The target was the DUF3343 domain-containing protein from Faecousia.

Target sequence: MSQICVTFRSITAAQNAARALERAGLPAQVLRTPRALQEQGCGYCVRAPAEPESIRQLLTAERIAFRRLYRRGADGAWQEAEP

Starting antibody Fv, numbered sequentially along its heavy (H:) and light (L:) chains: VH: DVQLQESGPSLVKPSQTLSLTCSVTGDSISNRLWSWIRKFPGNRLEYMGYVLVKVPAFYNPSLKSRISITRDTSKNQYYLDLNSVTTEDTATYYCANVNLGYWGQGTLVTVSA VL: DIVLTQSPATLSVTPGNSVSLSCRASQSISNFLHWYQQKSHESPRLLIKAASTLQSGIPSRFSGSGSGTDFTLSINSVETEDFGMYFCQQVFTNNRTFGGGTKLEIK

A model of the two together, with the target as the first chain:
Amino acid sequence: MSQICVTFRSITAAQNAARALERAGLPAQVLRTPRALQEQGCGYCVRAPAEPESIRQLLTAERIAFRRLYRRGADGAWQEAEP
Amino acid sequence: DVQLQESGPSLVKPSQTLSLTCSVTGDSISNRLWSWIRKFPGNRLEYMGYVLVKVPAFYNPSLKSRISITRDTSKNQYYLDLNSVTTEDTATYYCANVNLGYWGQGTLVTVSA
Amino acid sequence: DIVLTQSPATLSVTPGNSVSLSCRASQSISNFLHWYQQKSHESPRLLIKAASTLQSGIPSRFSGSGSGTDFTLSINSVETEDFGMYFCQQVFTNNRTFGGGTKLEIK
């Protein structure tokens, strides 16, 4: 099972993204970014159970900018998802 | 005001392909997560899979090579194909967006010789 | 796959009494759990989203609690319209599996 984390600069941006994913019918949860993934200015993320490209397309359709998109592997390590 | 309606045959012979259509009104199917779920005799629900965007659909591993879920955005419809059916595939089939609570009325499909 | 175990399988209750229905997940699913009611010849009806969020149009006698692996649906003062099947569903993974259900019936 893959877990996806999308990082944002603010809690408001994360909340907007979560609402957009929920409107698509995708469960979404706003969390503090895991410490291993924290980068300057991006302390919040949105977790949702879908493929990275699906999340990217949904956020793009809603014109919602995000910083980075990570996938968690079976071993528990986070890796940045690329197109 | 969003409505989902399943359509297709109510009787399918073993070894054939079960094909169902979900027609959606009141909302576009684009960029929405659309699922197929079935309910067996005895009240067991099984999640079959979903389609969301252009990427390949997700399928329940127990159905792996037998299932296909596709969509046609110009018709605002999405589809289920289940190959090589047996009597164990007899169930009521639902189309749904589960997270938003949208469900079709369900259609009973009986697999019988 | 995440297995959801619902208990009891059948619960007999006299209207007016309160009940709790259990759903246990085989691994942590945070709060990614939905509760449904399904009456005979009807489609599932979403009652509770995300473990505890009561959906619009659902009577306030329904409530949900829990997080992680153990979840509870509570019905205060059961009414005759409440009898039927209750299912939990995890939406933590792509394979959004259902529990086996609890039948709520009149005693």

Every structure and binding outcome here was predicted by a model, and none was measured in the laboratory.

The first candidate carried L:N94E in CDR-L3, which, per the model, probably boosted affinity. L:Asn94 had only grazed the target's Pro49, Ala50 and Glu51, whereas the longer glutamate settled against Ala50. H:Lys54 also gained a backbone hydrogen bond to target Gln57, while H:Leu52 lost contact with target Ser54. The gains apparently outweighed placing a negative charge near target Glu51. This candidate became the reference, the design on which further swaps were made and judged.

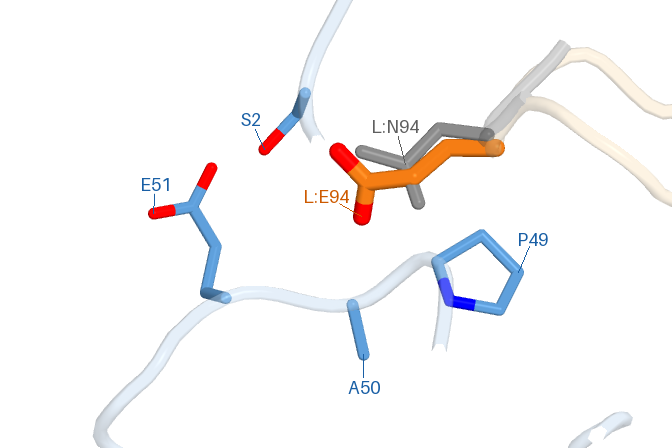
L:N94E near target Ser2, Pro49, Ala50 and Glu51, with the old side chain gray, the new one orange and target residues blue. The close-ups each come from a single predicted structure, whose polar contacts are dashed; a bond that most other predictions lack is treated as absent in the text.

L:S30D in CDR-L1 was predicted to leave the antibody binding more tightly. The serine's hydrogen bond to target Gln29 gave way to glancing contact with Gln29 and Arg47, and H:Leu33 picked up target Leu26. Attraction between the aspartate and the positive Arg47 may have helped, since opposite charges need not touch to interact. The swap joined the reference.

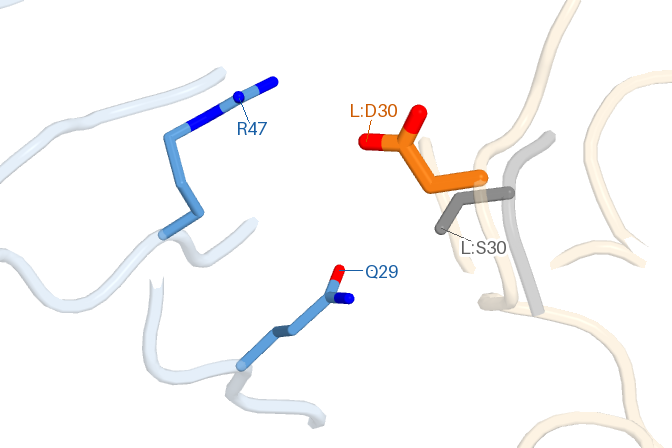
L:S30D beside target Gln29 and Arg47.

The next candidate combined H:S30R and H:R32K in CDR-H1 with H:V53L and H:V55G in CDR-H2, and its predicted binding worsened. H:Arg30, like the serine, found no lasting partner, and H:Lys32 stayed against target Ala24. H:Leu53 kept target Gln57 and Leu58 but lost Ser54, while H:Gly55 gave up target Glu53. Thinner packing along this helix was a plausible cause, though no single swap could be blamed.

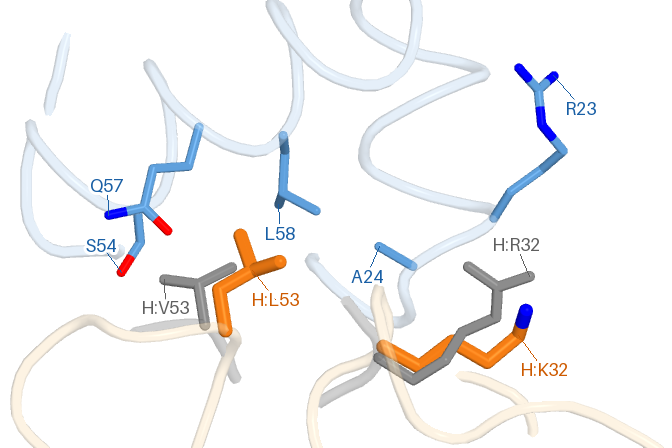
H:V53L and H:R32K with target Arg23, Ala24, Ser54, Gln57 and Leu58.

With H:R32K alone, computed affinity stayed about level with the reference. Lysine rested on target Ala24 as arginine had, suggesting that either long, positive side chain could serve. The swap was not kept.

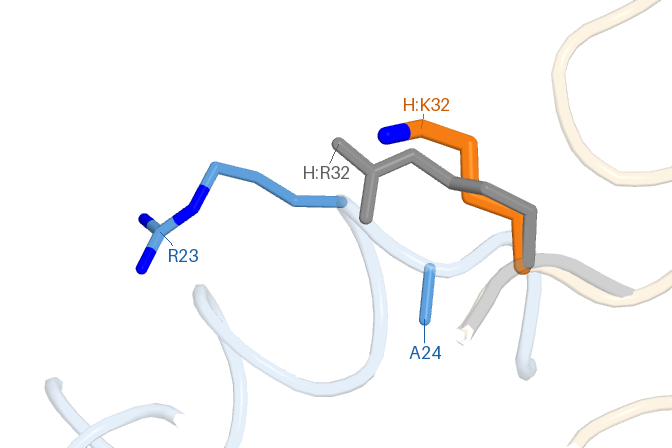
H:R32K beside target Arg23 and Ala24.

With H:L33I, H:Y50F, L:F32D and L:E94G together, the modelled grip was far looser than before. In the reference, H:Leu33 lay against target Gly25 and Leu26, H:Tyr50 brushed Pro49 and Ala50, L:Phe32 covered Pro27 and Gln29, and L:Glu94 hydrogen-bonded to Ser2. The model could not place this candidate reliably, so its new contacts were unknown. Trading an aromatic ring for a charge beside the target's nonpolar Pro27 was one suspect among several.

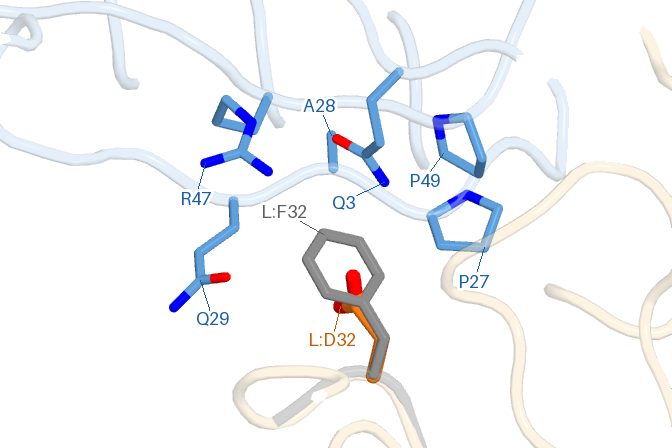
L:F32D laid onto the reference's pose, near target Gln3, Pro27, Gln29 and Arg47.

Per the model, H:R32E probably lowered affinity sharply. Arginine had leaned on target Ala24, but glutamate yielded no trustworthy binding arrangement. Because lysine had been tolerated, charge reversal was the likely problem. The target's helix ended here, and both the exposed carbonyl oxygens typical of a helix end and the nearby Glu22 would tend to disfavor an acid.

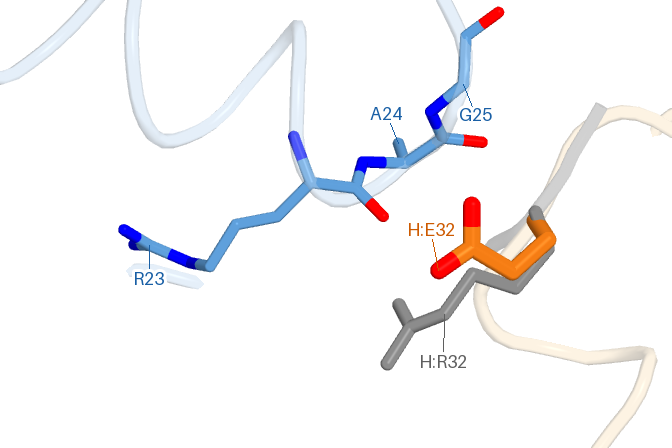
H:R32E laid onto the reference's pose, beside target Arg23, Ala24 and Gly25.

On its own, H:V55G was predicted to leave the antibody binding less tightly. Glycine made a backbone hydrogen bond to target Gln57 but gave up the valine's contact with Glu53. H:Val53 also came away from target Ser54 and Leu58, and H:Asn31 from Leu58. A branched valine restricts the backbone far more than glycine, so it may have held CDR-H2 in shape against the helix.

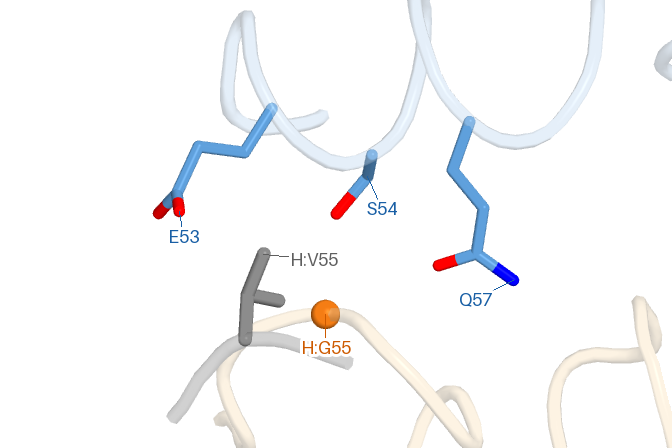
H:V55G with target Glu53, Ser54 and Gln57.

For H:N99R in CDR-H3, the computed verdict was weaker binding. Asparagine had hydrogen-bonded to target Glu22 while nestling against Gly25 and Pro27. Arginine formed a salt bridge with Glu22 but lost Pro27, and neighboring H:Leu100 slipped off Gly25. The charge pair apparently did not repay the poorer fit against this target loop.

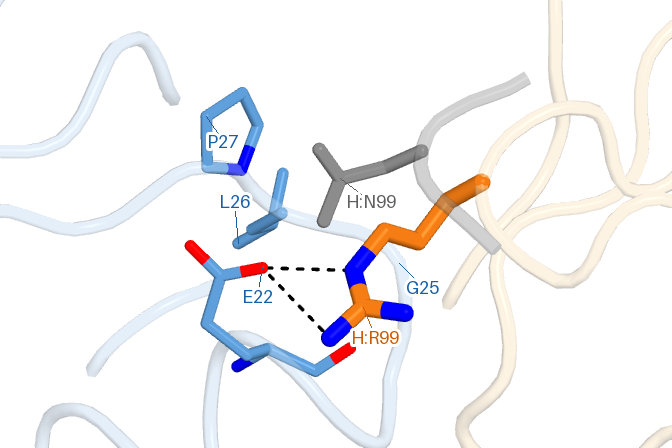
H:N99R with target Glu22, Gly25, Leu26 and Pro27.

For the candidate bearing H:N31K, H:L100Y, L:D30F and L:V91A, expected affinity fell far below the reference. The original residues had met the target at Leu58, at Gly25, faintly at Gln29 and Arg47, and at Pro27, respectively. Three side chains grew and one shrank, altering shape and charge across the interface. No dependable complex emerged, so their effects could not be separated.

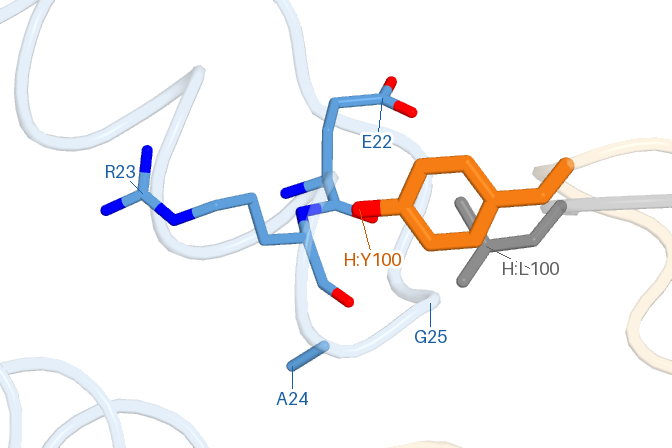
H:L100Y near target Glu22, Arg23, Ala24 and Gly25.

The L:V91I candidate's predicted grip was looser than before. Isoleucine in this CDR-L3 position still sat on target Pro27, but H:Leu33 lost its packing against target Gly25 and Leu26, and L:Glu94 against Ala50. One extra carbon in a snug spot may have nudged the partners apart elsewhere.

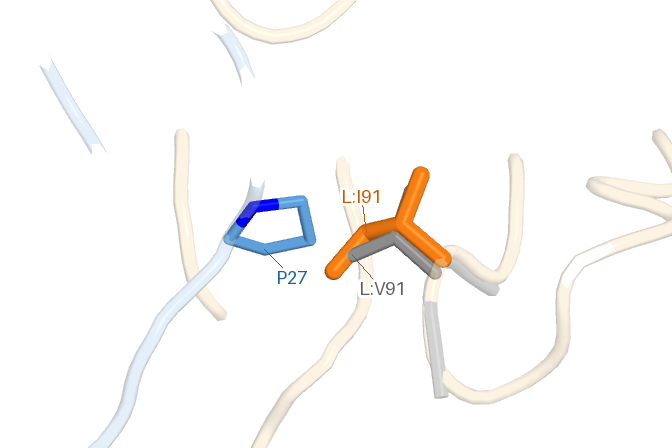
L:V91I beside target Pro27.

According to the model, H:N99V probably reduced affinity. Valine preserved the contacts with target Gly25 and Pro27, but its hydrocarbon side chain could not hydrogen-bond to Glu22. L:Thr93 also lost target Met1. The result suggested that filling the space at H:99 was not enough without the polar bond.

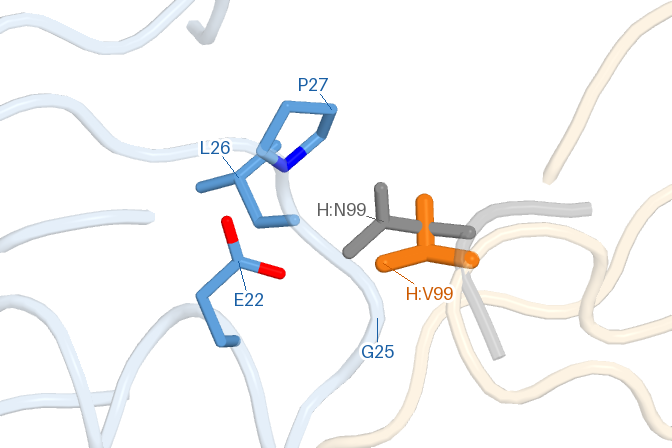
H:N99V with target Glu22, Gly25, Leu26 and Pro27.

H:L33H in CDR-H1 was predicted to leave the antibody binding about as tightly. The hydrogen bond to target Ala24 survived, fittingly for a bond between two backbones, and histidine still touched Gly25, though no longer Leu26. Meanwhile L:Arg96 exchanged its bond to the target's Pro49 backbone for contact with Pro27. The backbone link at H:33 seemed to matter more than the exact side chain, and the reference kept leucine.

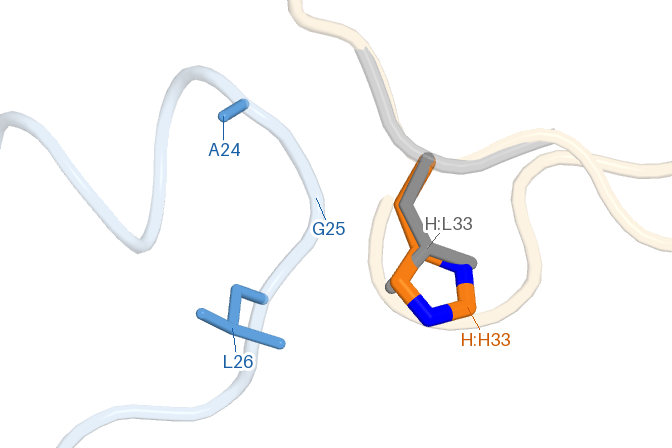
H:L33H beside target Ala24, Gly25 and Leu26.

With H:K54Q, H:N99L, L:F32Q and L:T93V, computed binding worsened greatly. H:Gln54 lost the backbone hydrogen bond to target Gln57, and H:Leu99 lay along target Gly25 to Pro27 without bonding to Glu22. L:Gln32 scarcely reached target Pro27 and Gln29, which the phenylalanine had covered, while L:Val93 retained target Met1. Losses at three separate sites may have added up.

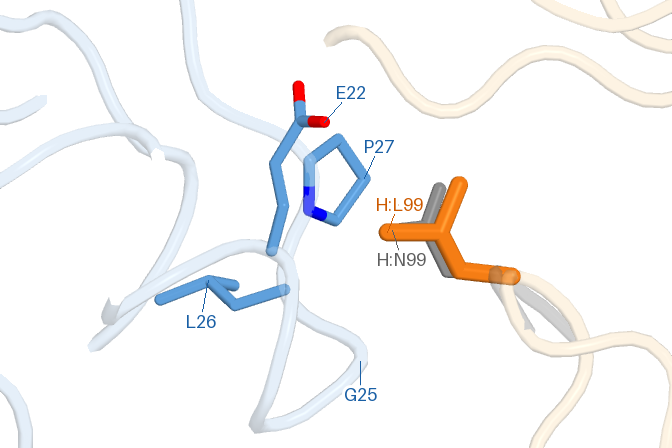
H:N99L with target Glu22, Gly25, Leu26 and Pro27.

For the candidate combining H:N31G, H:R32K, H:V98S and L:R96S, predicted affinity rose above the reference. H:Lys32 kept target Ala24 and added a hydrogen bond to the Arg23 backbone. H:Gly31 largely let go of target Leu58, L:Ser96 lost the arginine's bond to the Pro49 backbone, and H:98 had no steady target contact before or after. These contacts did not readily explain the gain. H:R32K had been neutral alone, so the smaller side chains may have let the loops settle differently. All four swaps entered the reference.

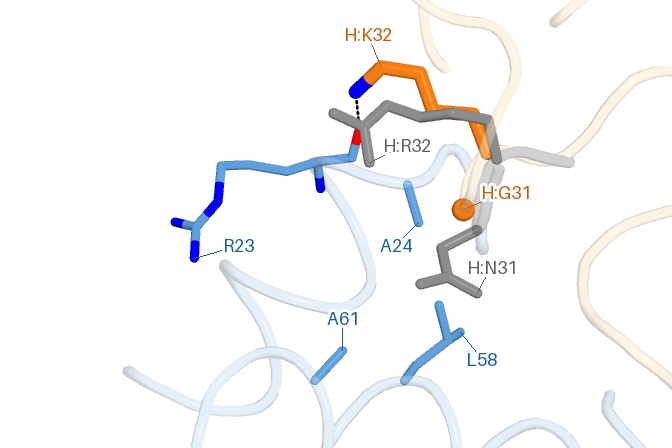
H:R32K and H:N31G with target Arg23, Ala24, Leu58 and Ala61.

With H:K32G, H:L33F, H:L100F and L:F92A, the modelled grip was far looser than the new reference's. The swaps removed the lysine that bonded to target Arg23 and the ring that rested on target Gln3, and replaced two leucines lying against target Gly25 with bulkier rings. Lost contacts and crowding were both possible, but the predicted placement was too uncertain to tell.

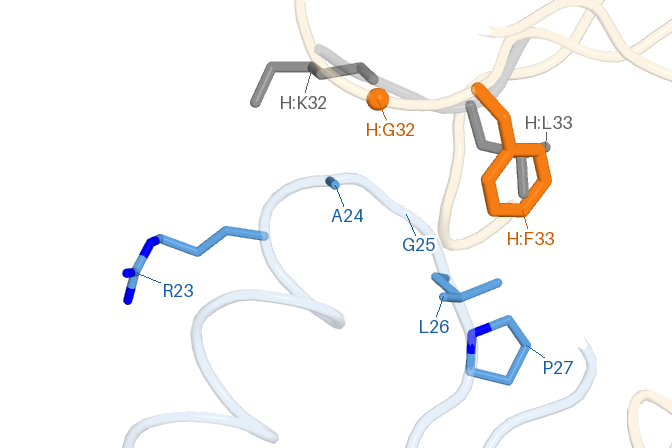
H:L33F and H:K32G laid onto the reference's pose, along target Arg23 to Pro27.

Per the model, L:Q55N in CDR-L2 probably did not alter affinity. Neither amide made lasting contact with the target, so shortening the side chain presumably had little to disturb. The reference kept glutamine.

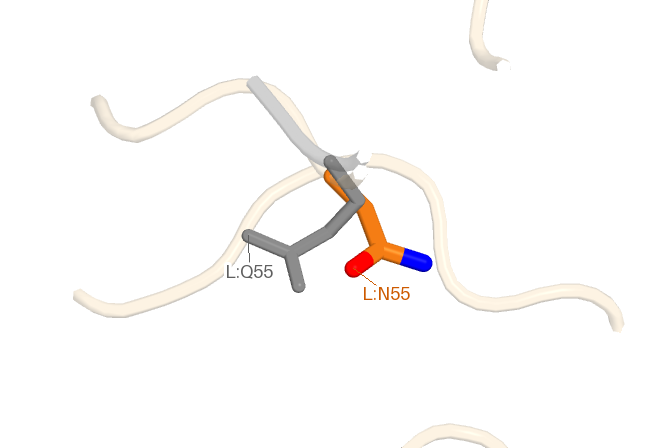
L:Q55N, with no target residue close enough to be drawn.

H:L52E in CDR-H2 was predicted to leave the antibody binding much less tightly. Leucine had made a hydrophobic contact with target Leu58, and with glutamate the model found no convincing way to dock. Burying a carboxylate against a nonpolar side chain costs it water without supplying a partner, which likely accounted for the drop.

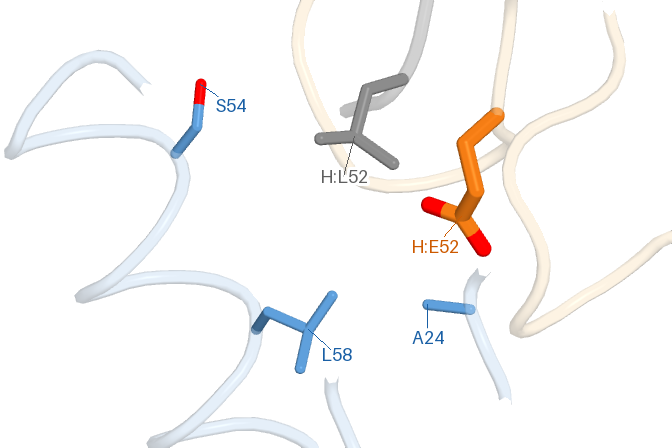
H:L52E near target Ala24, Ser54 and Leu58.

For H:N99M, the computed verdict was poorer binding. Methionine kept target Gly25 and Pro27 but, like valine, lost the hydrogen bond to Glu22. Arginine had made the opposite trade, holding Glu22 and losing Pro27. Of the residues tried here, only asparagine did both jobs, which was probably its advantage.

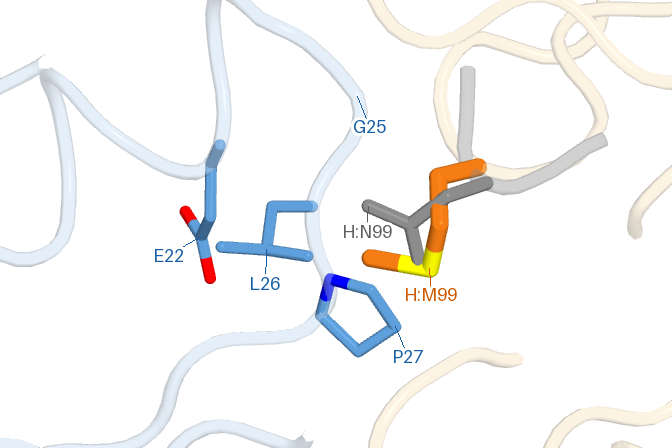
H:N99M with target Glu22, Gly25, Leu26 and Pro27.

The best design overall carried L:N94E, L:S30D, H:N31G, H:R32K, H:V98S and L:R96S. Its predicted binding was far better than the starting antibody's, and its interface was modelled with confidence.

Final sequences: VH: DVQLQESGPSLVKPSQTLSLTCSVTGDSISGKLWSWIRKFPGNRLEYMGYVLVKVPAFYNPSLKSRISITRDTSKNQYYLDLNSVTTEDTATYYCANSNLGYWGQGTLVTVSA VL: DIVLTQSPATLSVTPGNSVSLSCRASQSIDNFLHWYQQKSHESPRLLIKAASTLQSGIPSRFSGSGSGTDFTLSINSVETEDFGMYFCQQVFTENSTFGGGTKLEIK

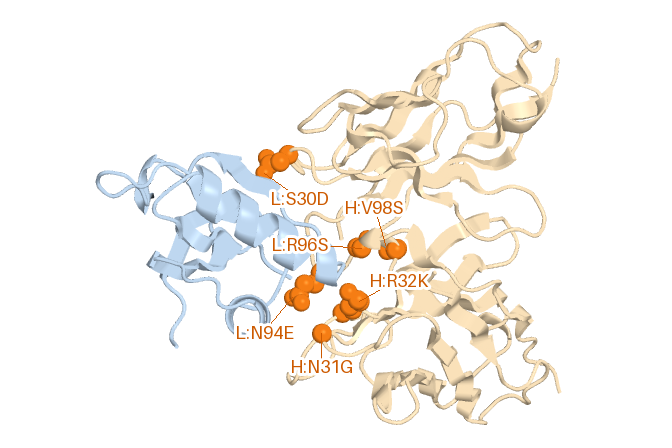
The whole final complex, with the target pale blue, the antibody pale orange and side chains that differ from the start as orange spheres.

Taken together, the predictions favored a close fit around the target's Glu22 to Pro27 stretch. That meant a positive side chain at H:32, a backbone hydrogen bond from leucine or histidine at H:33 to target Ala24, asparagine at H:99, and valine rather than isoleucine at L:91. H:Leu100 on target Gly25 and a salt bridge from L:Lys49 to target Glu22 completed this patch, though neither was tested alone. Along the target's Glu53 to Leu58 helix, the favored surface was nonpolar, formed by H:Leu52, H:Val53 and H:Val55, with a backbone bond from H:Lys54.

On the light chain, the model preferred acids at L:30, which ultimately formed a salt bridge with target Arg47, and at L:94, against target Ala50. The best design also retained the rings of L:Phe32 and L:Phe92 around target Gln3, though these were only ever changed alongside other residues. The predictions argued most strongly against acids at H:32 and H:52, and also against glycine at H:55, extra bulk at L:91, and any replacement at H:99 that sacrificed either the bond to target Glu22 or the fit against Pro27.